User: The target is a death-on-curing family protein from Corynebacterium: MDIRQVFSLEVIKPLLEELGFVARDWGLVDAALQPPFSTFGGHEFYPDAFSKTAALISSIEDGHPFIDGNKRVGLYLATLMLKAHGLDSFRVPDDEFFDILCRSARGELDVGEIAALLRRHFPSTPGWS

The starting design is an 84-residue minibinder: MSEEDVDPEEVERVKEEAREVLRRYREALRRRFGPDEGDDREDYVRYIRKAPRVLIKLLGPIEASLEEKRELIEELREIIEELE

Computed backbone of the complex, before any changes:
């Protein structure tokens, strides 16, 4: 299964509509879904789960593509992104996840900072992939 | 009863049941936590985080058996009961 397909508008739109979220413009939502999968020279700009999740949170919060509930959408999609990479999002404490979402919504965290805040809750595996 | 002998009417009933329980979940969250812009309550994170596994399998492109979907519906009902 391709994680990029999971986060396509075709998949995400029916999910969010069923949950009752109202987009200002689904084109804005589509645009907000793209940054996690950005490439440069054929290589992903955000190659790991934490950087992708951080980019997604930042993109939703900055783009503000929904009438209401942008923080909640960011949480749903962030949780889904971590799960799609086989990670248990519950390793991040509730209060810390909430702080990340709120600070991101206020523009207080960049992608690198969000990724670091998430990553520290997951044991590192030596990287020889 | 084999997973391969799924009655089309039963599939539709499970889909409708899933939609109803999702509606209840959405309403329970809104009733408990209110609109997003006024919500600074960190405990909504706990309840929202329980749902994504359930939601992706109920609504997502990943095929789930009818029996698995029924189990996920019950799991979501338990989350709703905690919210209410």
């Amino acid at each position: 299964m391709d994680i990029r397909q999971v986060f396509s508008l075709e998949v995400i739109k029916p999910l969010l509509e069923e949950l009752g979220f109202v987009a200002r413009d689904w084109g804005l939502v589509d645009a907000a879904l793209q940054p996690p999968f950005s490439t440069f020279g054929g290589h992903e700009f955000y190659p790991d789960a934490f950087s992708k999740t951080a980019a997604l949170i930042s993109s939703i919060e900055d783009g503000h593509p929904f009438i209401d509930g942008n923080k909640r959408v960011g949480l749903y999609l962030a949780t889904l992104m971590l799960k799609a990479h086989g990670l248990d999002s519950f390793r991040v404490p509730d209060d810390e996840f909430f702080d990340i979402l709120c600070r991101s919504a206020r523009g207080e965290l960049d992608v690198g900072e969000i990724a670091a805040l998430l990553r520290r809750h997951f044991p590192s595996t030596p990287g020889w992939s | 009863m084999s997973e391969e002998d799924v009655d089309p009417e039963e599939v539709e009933r499970v889909k409708e049941e899933a939609r109803e329980v999702l509606r209840r979940y959405r309403e329970a969250l809104r009733r408990r936590f209110g609109p997003d812009e006024g919500d600074d309550r960190e405990d909504y994170v706990r309840y929202i985080r329980k749902a994504p596994r359930v939601l992706i399998k109920l609504l997502g492109p990943i095929e789930a058996s009818l029996e698995e979907k029924r189990e996920l519906i019950e799991e979501l009902r338990e989350i709703i009961e905690e919210l209410e």

How does it sit?

Advisor: The binder's second helix lies along the target's L75, Y76, T79, F90 and F98, while its first helix meets the target's E18 and L19. The loop between those helices runs past the target's D68 and R72. All structures and outcomes here are computed, with binding changes reflecting how a structure prediction model judges each interface.

User: Call the best design so far the template, and compare each variant with it. What's the likely effect of the binder mutations R19→K/K50→R?

Advisor: Likely no real change in binding, so the template stays. In the first helix, position 19 gives up only a glancing contact with the target's E18. In the second, either side chain at 50 rests against the target's F90. Both swaps conserve charge.

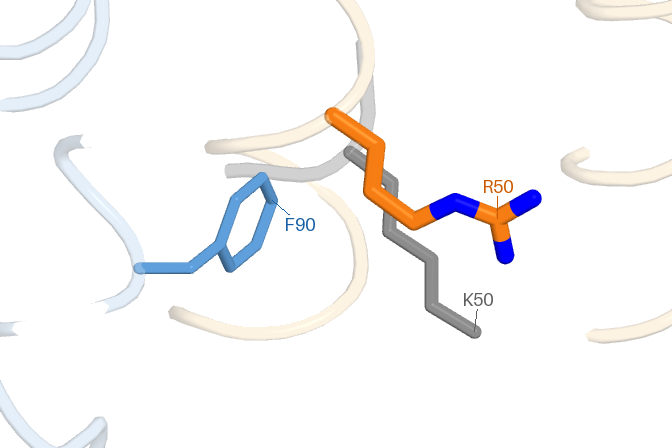
K50→R beside the target's F90, with the old side chain gray, the new one orange and target residues blue. Throughout, dashed lines are the polar contacts of just the one model drawn; the description keeps to bonds found in a majority of the models.

User: Imagine a version differing only by R30→E/R49→E. How would its affinity compare?

Advisor: Lower predicted affinity, and it is set aside. Binder R30 has no lasting contact, but R49 forms a salt bridge with the target's D94 and hydrogen bonds to the backbone of its S89 and V92. Glutamate would plausibly be repelled there, though the variant cannot be placed reliably and the mutations aren't separated.

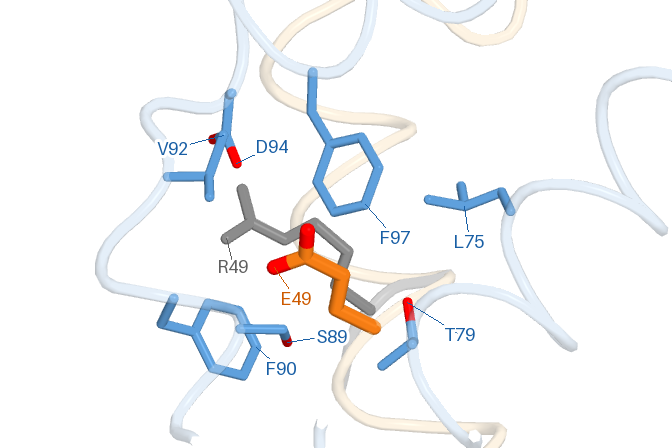
R49→E laid onto the earlier pose, near the target's S89, F90, V92 and D94.

User: Is R49→K likely to gain or lose affinity?

Advisor: Likely to gain, and it becomes the template. Lysine keeps the salt bridge to the target's D94, the bond to its V92 backbone and contact with its F90 and F97, while releasing its L75 and S89. The smaller charged tip may fit more easily.

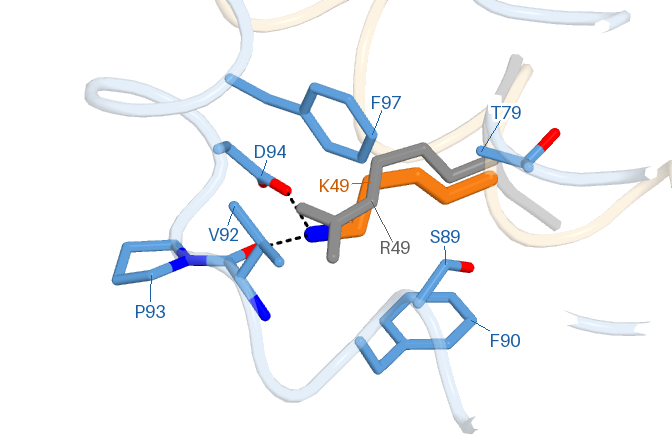
R49→K among the target's F90, V92, D94 and F97.

User: Is Y44→W/I56→V favourable for binding?

Advisor: Neutral by prediction, so neither is kept. Both sit in the second helix. Tryptophan adds the target's K71 to tyrosine's contacts with R72, L75 and F98, while valine keeps the target's L80 but loses its K83. Small effects could be cancelling.

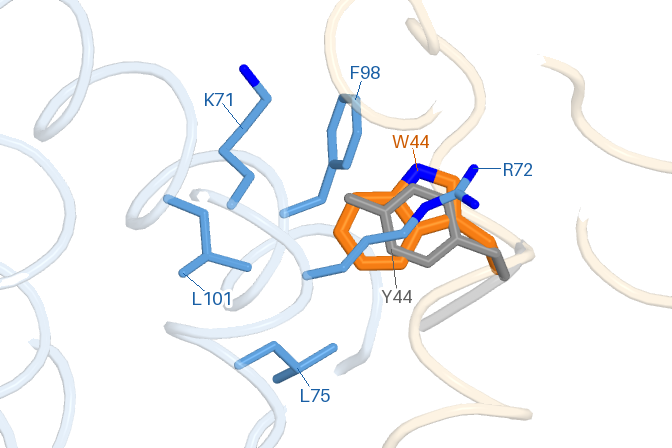
Y44→W against the target's K71, R72, L75 and F98.

User: Predict the consequence of V45→L/L58→A for target engagement.

Advisor: Probably much weaker engagement, and the pair is dropped. Binder V45 nestles against the target's L75, D94 and F98, where leucine may be too long. Binder L58 makes no regular target contact, but trimming it could loosen the binder's own fold. With no dependable placement for the variant, both ideas are tentative.

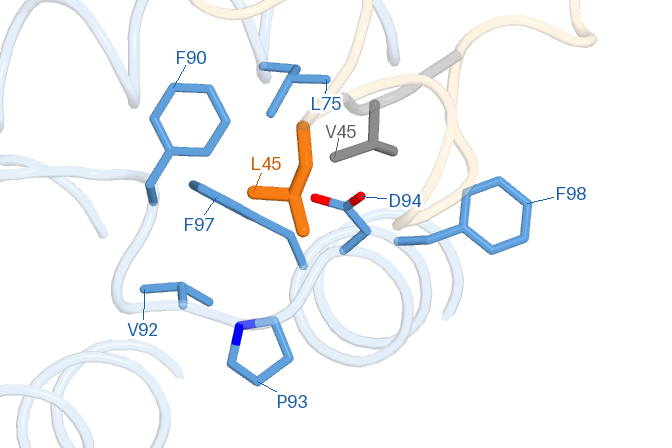
V45→L laid onto the earlier pose, near the target's L75, D94 and F98.

User: Categorise S2→P/P52→L by its effect on affinity.

Advisor: Predicted to be affinity-enhancing, and both enter the template. Position 2 stays clear of the target. Position 52 meets the target's T79 and L80 before and after, but leucine offers more nonpolar surface and, unlike proline, a backbone NH for the second helix. That is a plausible cause, though not isolated.

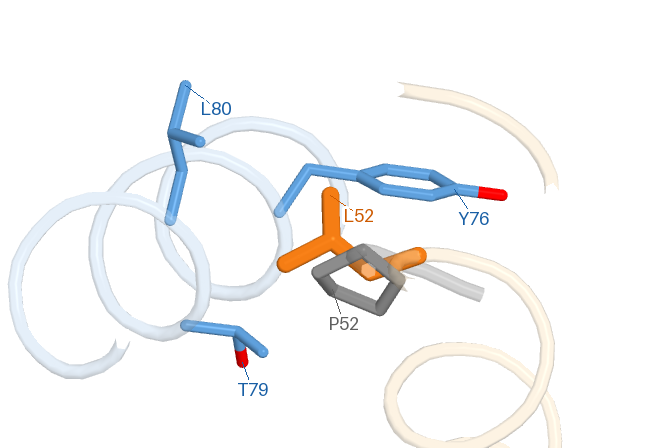
P52→L beside the target's Y76, T79 and L80.

User: What would I56→V alone do?

Advisor: Likely little to binding, so isoleucine stays. Both side chains lean on the target's K83 in this template, suggesting that isoleucine's extra carbon is dispensable.

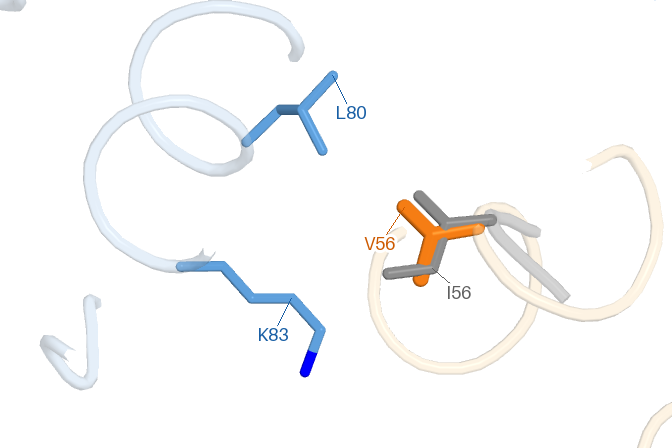
I56→V near the target's L80 and K83.

User: How would a version with L59→F compare?

Advisor: Its affinity is expected to be lower, so leucine stays. At the end of the second helix, L59 fits against the target's L15 and E18, whereas phenylalanine only grazes L15. The rigid ring seems to fit poorly, and new salt bridges elsewhere don't compensate.

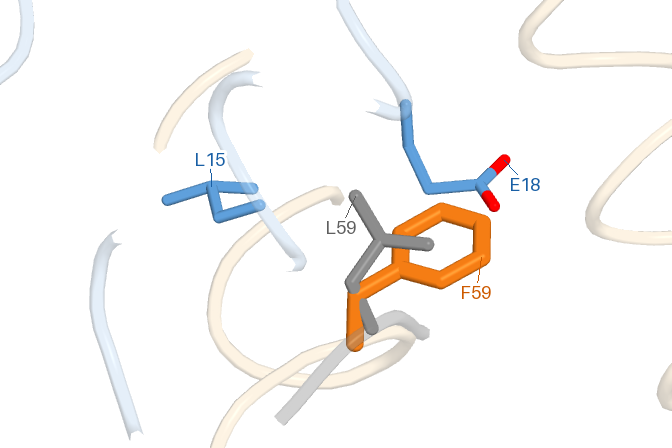
L59→F beside the target's L15 and E18.

User: Assess R41→T/Y44→W for gain or loss.

Advisor: A likely gain in affinity, and both are carried forward. Loop position 41 only brushes the target's F98 either way, while the larger ring at 44 again extends to the target's K71. Tryptophan brought no gain with I56→V on an earlier template, so the benefit could come from threonine, the combination or the changed background.

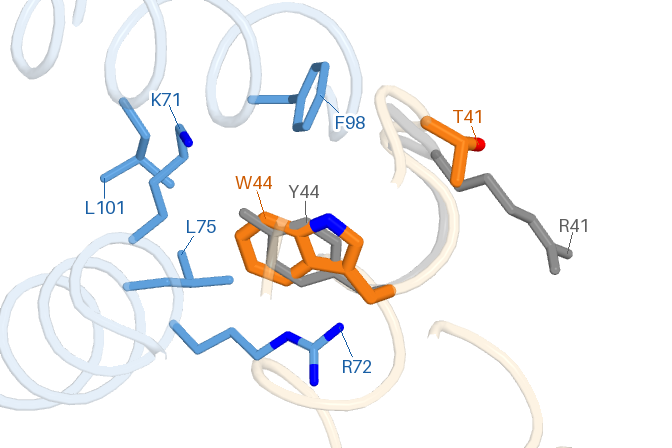
R41→T/Y44→W with the target's K71, R72, L75 and F98.

User: Would E37→G/I56→K be a favourable change?

Advisor: No, it is predicted to be strongly unfavourable and isn't kept. Binder E37 only skims the target's D68 and K71, but glycine could slacken the loop. Lysine at 56 would put a positive charge beside the target's K83, where isoleucine rested. These are guesses, since the variant's position is uncertain.

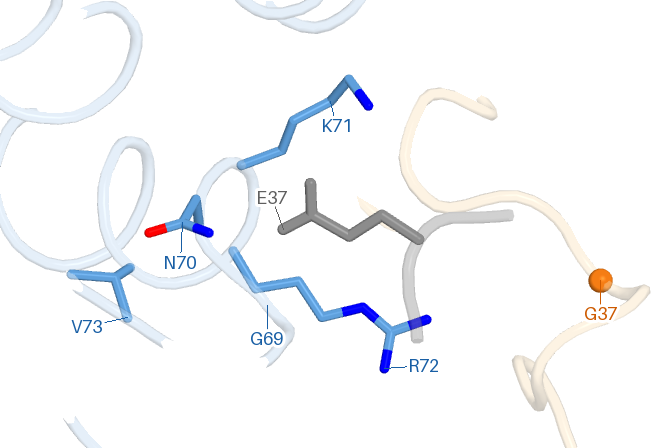
E37→G laid onto the earlier pose, near the target's G69, N70, K71 and R72.

User: What follows for engagement from E37→Y/K49→R?

Advisor: Probably far weaker engagement, leaving the template unchanged. Tyrosine gains a hydrogen bond to the target's R72, and arginine regains the target's L75. However, binder Y25 loses its bond to the target's Y76, and binder D36 its backbone bond to the target's D68. The result fits the earlier preference for lysine at 49, though tyrosine may contribute.

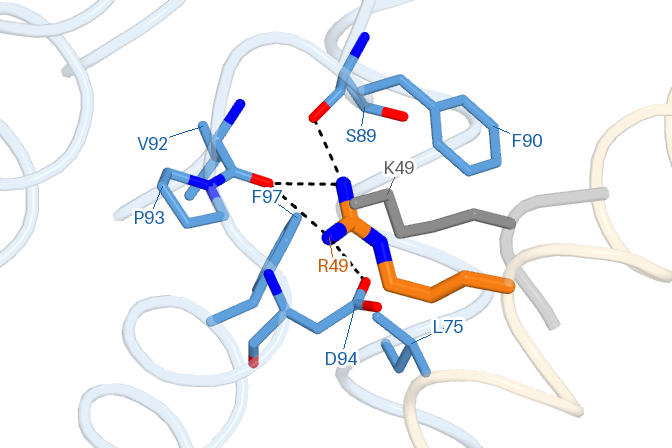
K49→R among the target's L75, S89, F90, V92 and D94.

User: Which category does L22→V fall into?

Advisor: Affinity-enhancing in the prediction, making it the new template. Either residue at this first-helix position lightly touches the target's E18 and L19, so direct contacts don't explain it. Nearby, binder Y25 now rests against the target's Y76, perhaps because valine lets the helix settle.

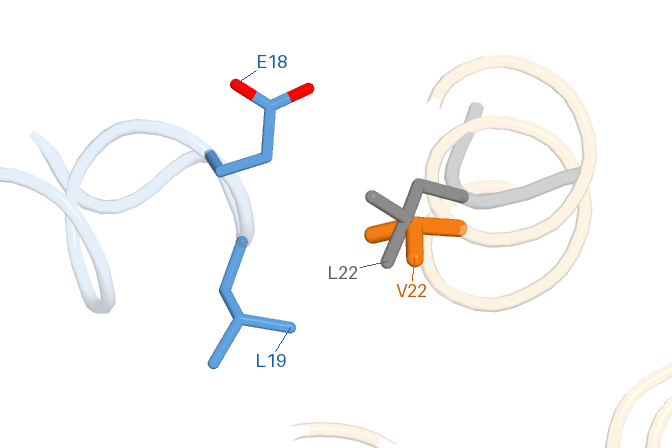
L22→V beside the target's E18 and L19.

User: What's the likely effect of D40→E?

Advisor: Likely a large loss in binding, so aspartate stays. This loop residue loses only a faint contact with the target's F98, yet the binder shifts, and its Y25 leaves the target's L19 and Y76. Aspartate's shorter side chain may help shape the loop.

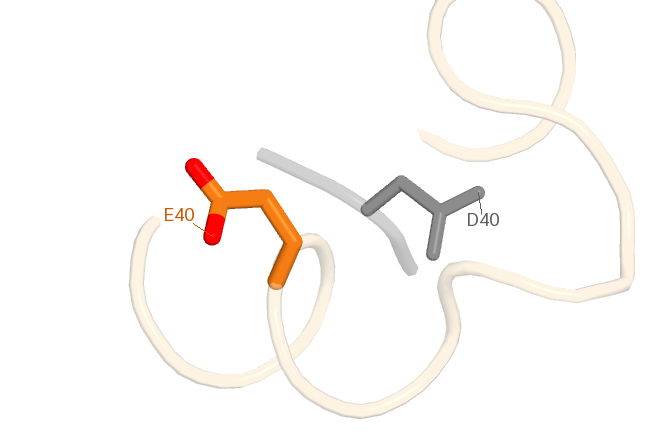
D40→E with the old binder laid onto the new pose, and no target residue close enough to draw.

User: Picture the template with R26→V/W44→E. How does affinity compare?

Advisor: Lower, as modelled, so the template stands. Valine in the first helix keeps contact with the target's L19 but loses arginine's bond to its E18 backbone. Glutamate forms a salt bridge with the target's R72 but abandons its K71, L75 and F98. A charge pair seems a poor substitute for broad aromatic cover, though either mutation could be costly.

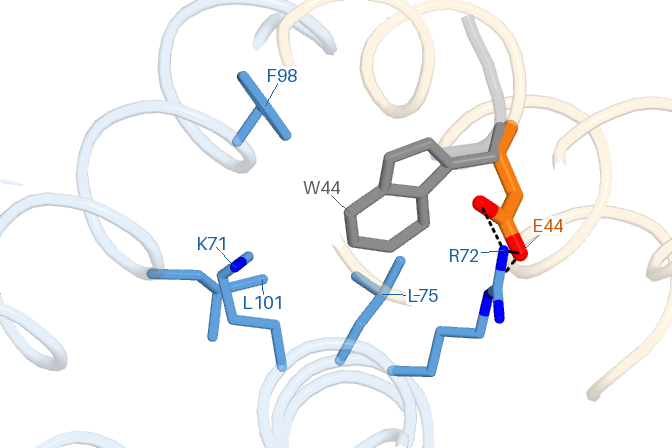
W44→E near the target's K71, R72, L75 and F98.

User: Is I48→V/L52→P likely to gain or lose?

Advisor: Likely to lose a great deal of affinity, and neither is adopted. Valine at 48 still meets the target's L75 and Y76 but no longer its R72. Proline trades the target's L80 for Y76 and may strain the helix. This agrees with the earlier gain involving L52, but again two residues change.

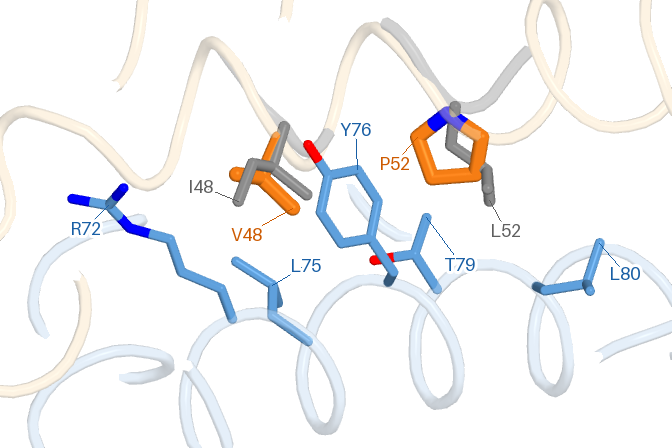
I48→V/L52→P along the target's R72, L75, Y76, T79 and L80.

User: Does E42→W/K49→Q favour binding?

Advisor: No, it is computed to be unfavourable and is dropped. In the loop, tryptophan meets the same target residues as glutamate: D94, D95 and F98. Glutamine bonds to the target's S89 but loses the D94 salt bridge and the V92 backbone bond, so the missing charge is the likelier cause.

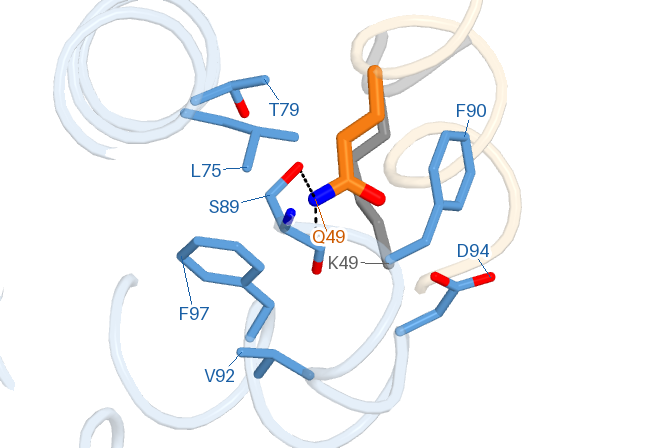
K49→Q near the target's S89, F90, V92 and D94.

User: Predict what V22→S/D36→L does to engagement.

Advisor: It probably weakens it greatly, so the template holds. Serine loses valine's light contact with the target's E18 and L19. Leucine in the loop lies against the target's G69 and R72, but the backbone bond to its D68 disappears. A greasy side chain may suit this polar spot poorly, though serine could share the blame.

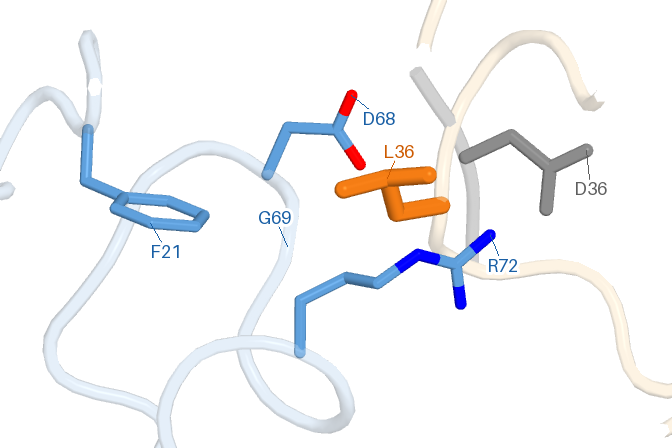
D36→L near the target's D68, G69 and R72.

User: How would you categorise Y25→M/D36→E?

Advisor: As strongly affinity-reducing by prediction, so it isn't kept. Glutamate gains hydrogen bonds to the target's backbone from G69 to R72 and a salt bridge to its K71, though it lies near the like-charged D68. Methionine loses tyrosine's hydrogen bond to the target's Y76 and scarcely reaches that residue or L19. Losing the ring may outweigh the new bonds, but the pair leaves this unsettled.

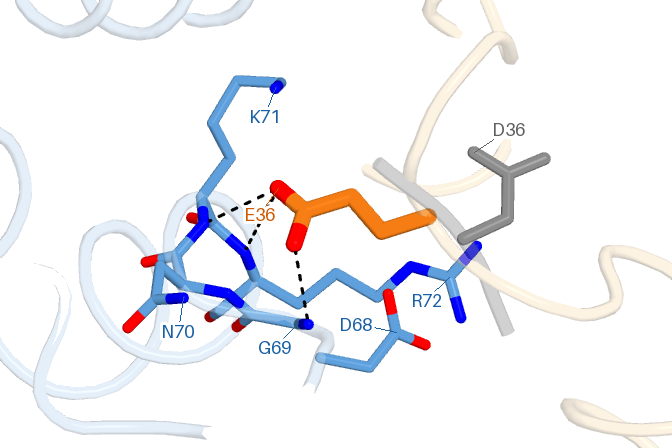
D36→E beside the target's D68, G69, N70, K71 and R72.

User: Which design is best overall?

Advisor: The one carrying S2→P/L22→V/R41→T/Y44→W/R49→K/P52→L, which has a confidently modelled interface and far better predicted binding than the start: MPEEDVDPEEVERVKEEAREVVRRYREALRRRFGPDEGDDTEDWVRYIKKALRVLIKLLGPIEASLEEKRELIEELREIIEELE

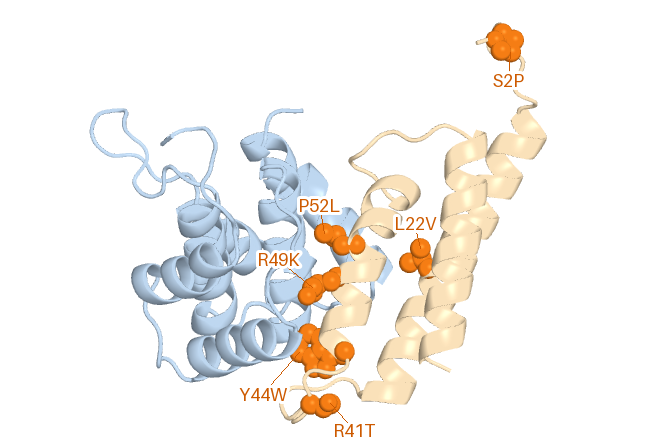
The whole final complex, with the target pale blue, the binder pale orange and the side chains that differ from the start as orange spheres.

User: What does this target want from a binder?

Advisor: The predictions favour a helix with closely fitted nonpolar side chains: an aromatic at binder position 44 over the target's L75 and F98, then V45, I48 and L52 along its L75 to L80 surface. Position 56 accepts isoleucine or valine, and 59 prefers leucine to phenylalanine. Position 49 favours lysine, reaching the target's D94 and neighbouring backbone.

On the first helix, they favour valine at 22 and keeping Y25 against the target's L19 and Y76. In the loop, they favour keeping D40, along with D36 and E37 beside the target's D68 to R72 stretch.

They argue against lengthening D40 or removing the positive charge at 49, and, less certainly, against leucine at 45, proline at 52 or lysine at 56. Many of these preferences rest on paired mutations, and extra contacts alone often fail to improve predicted binding.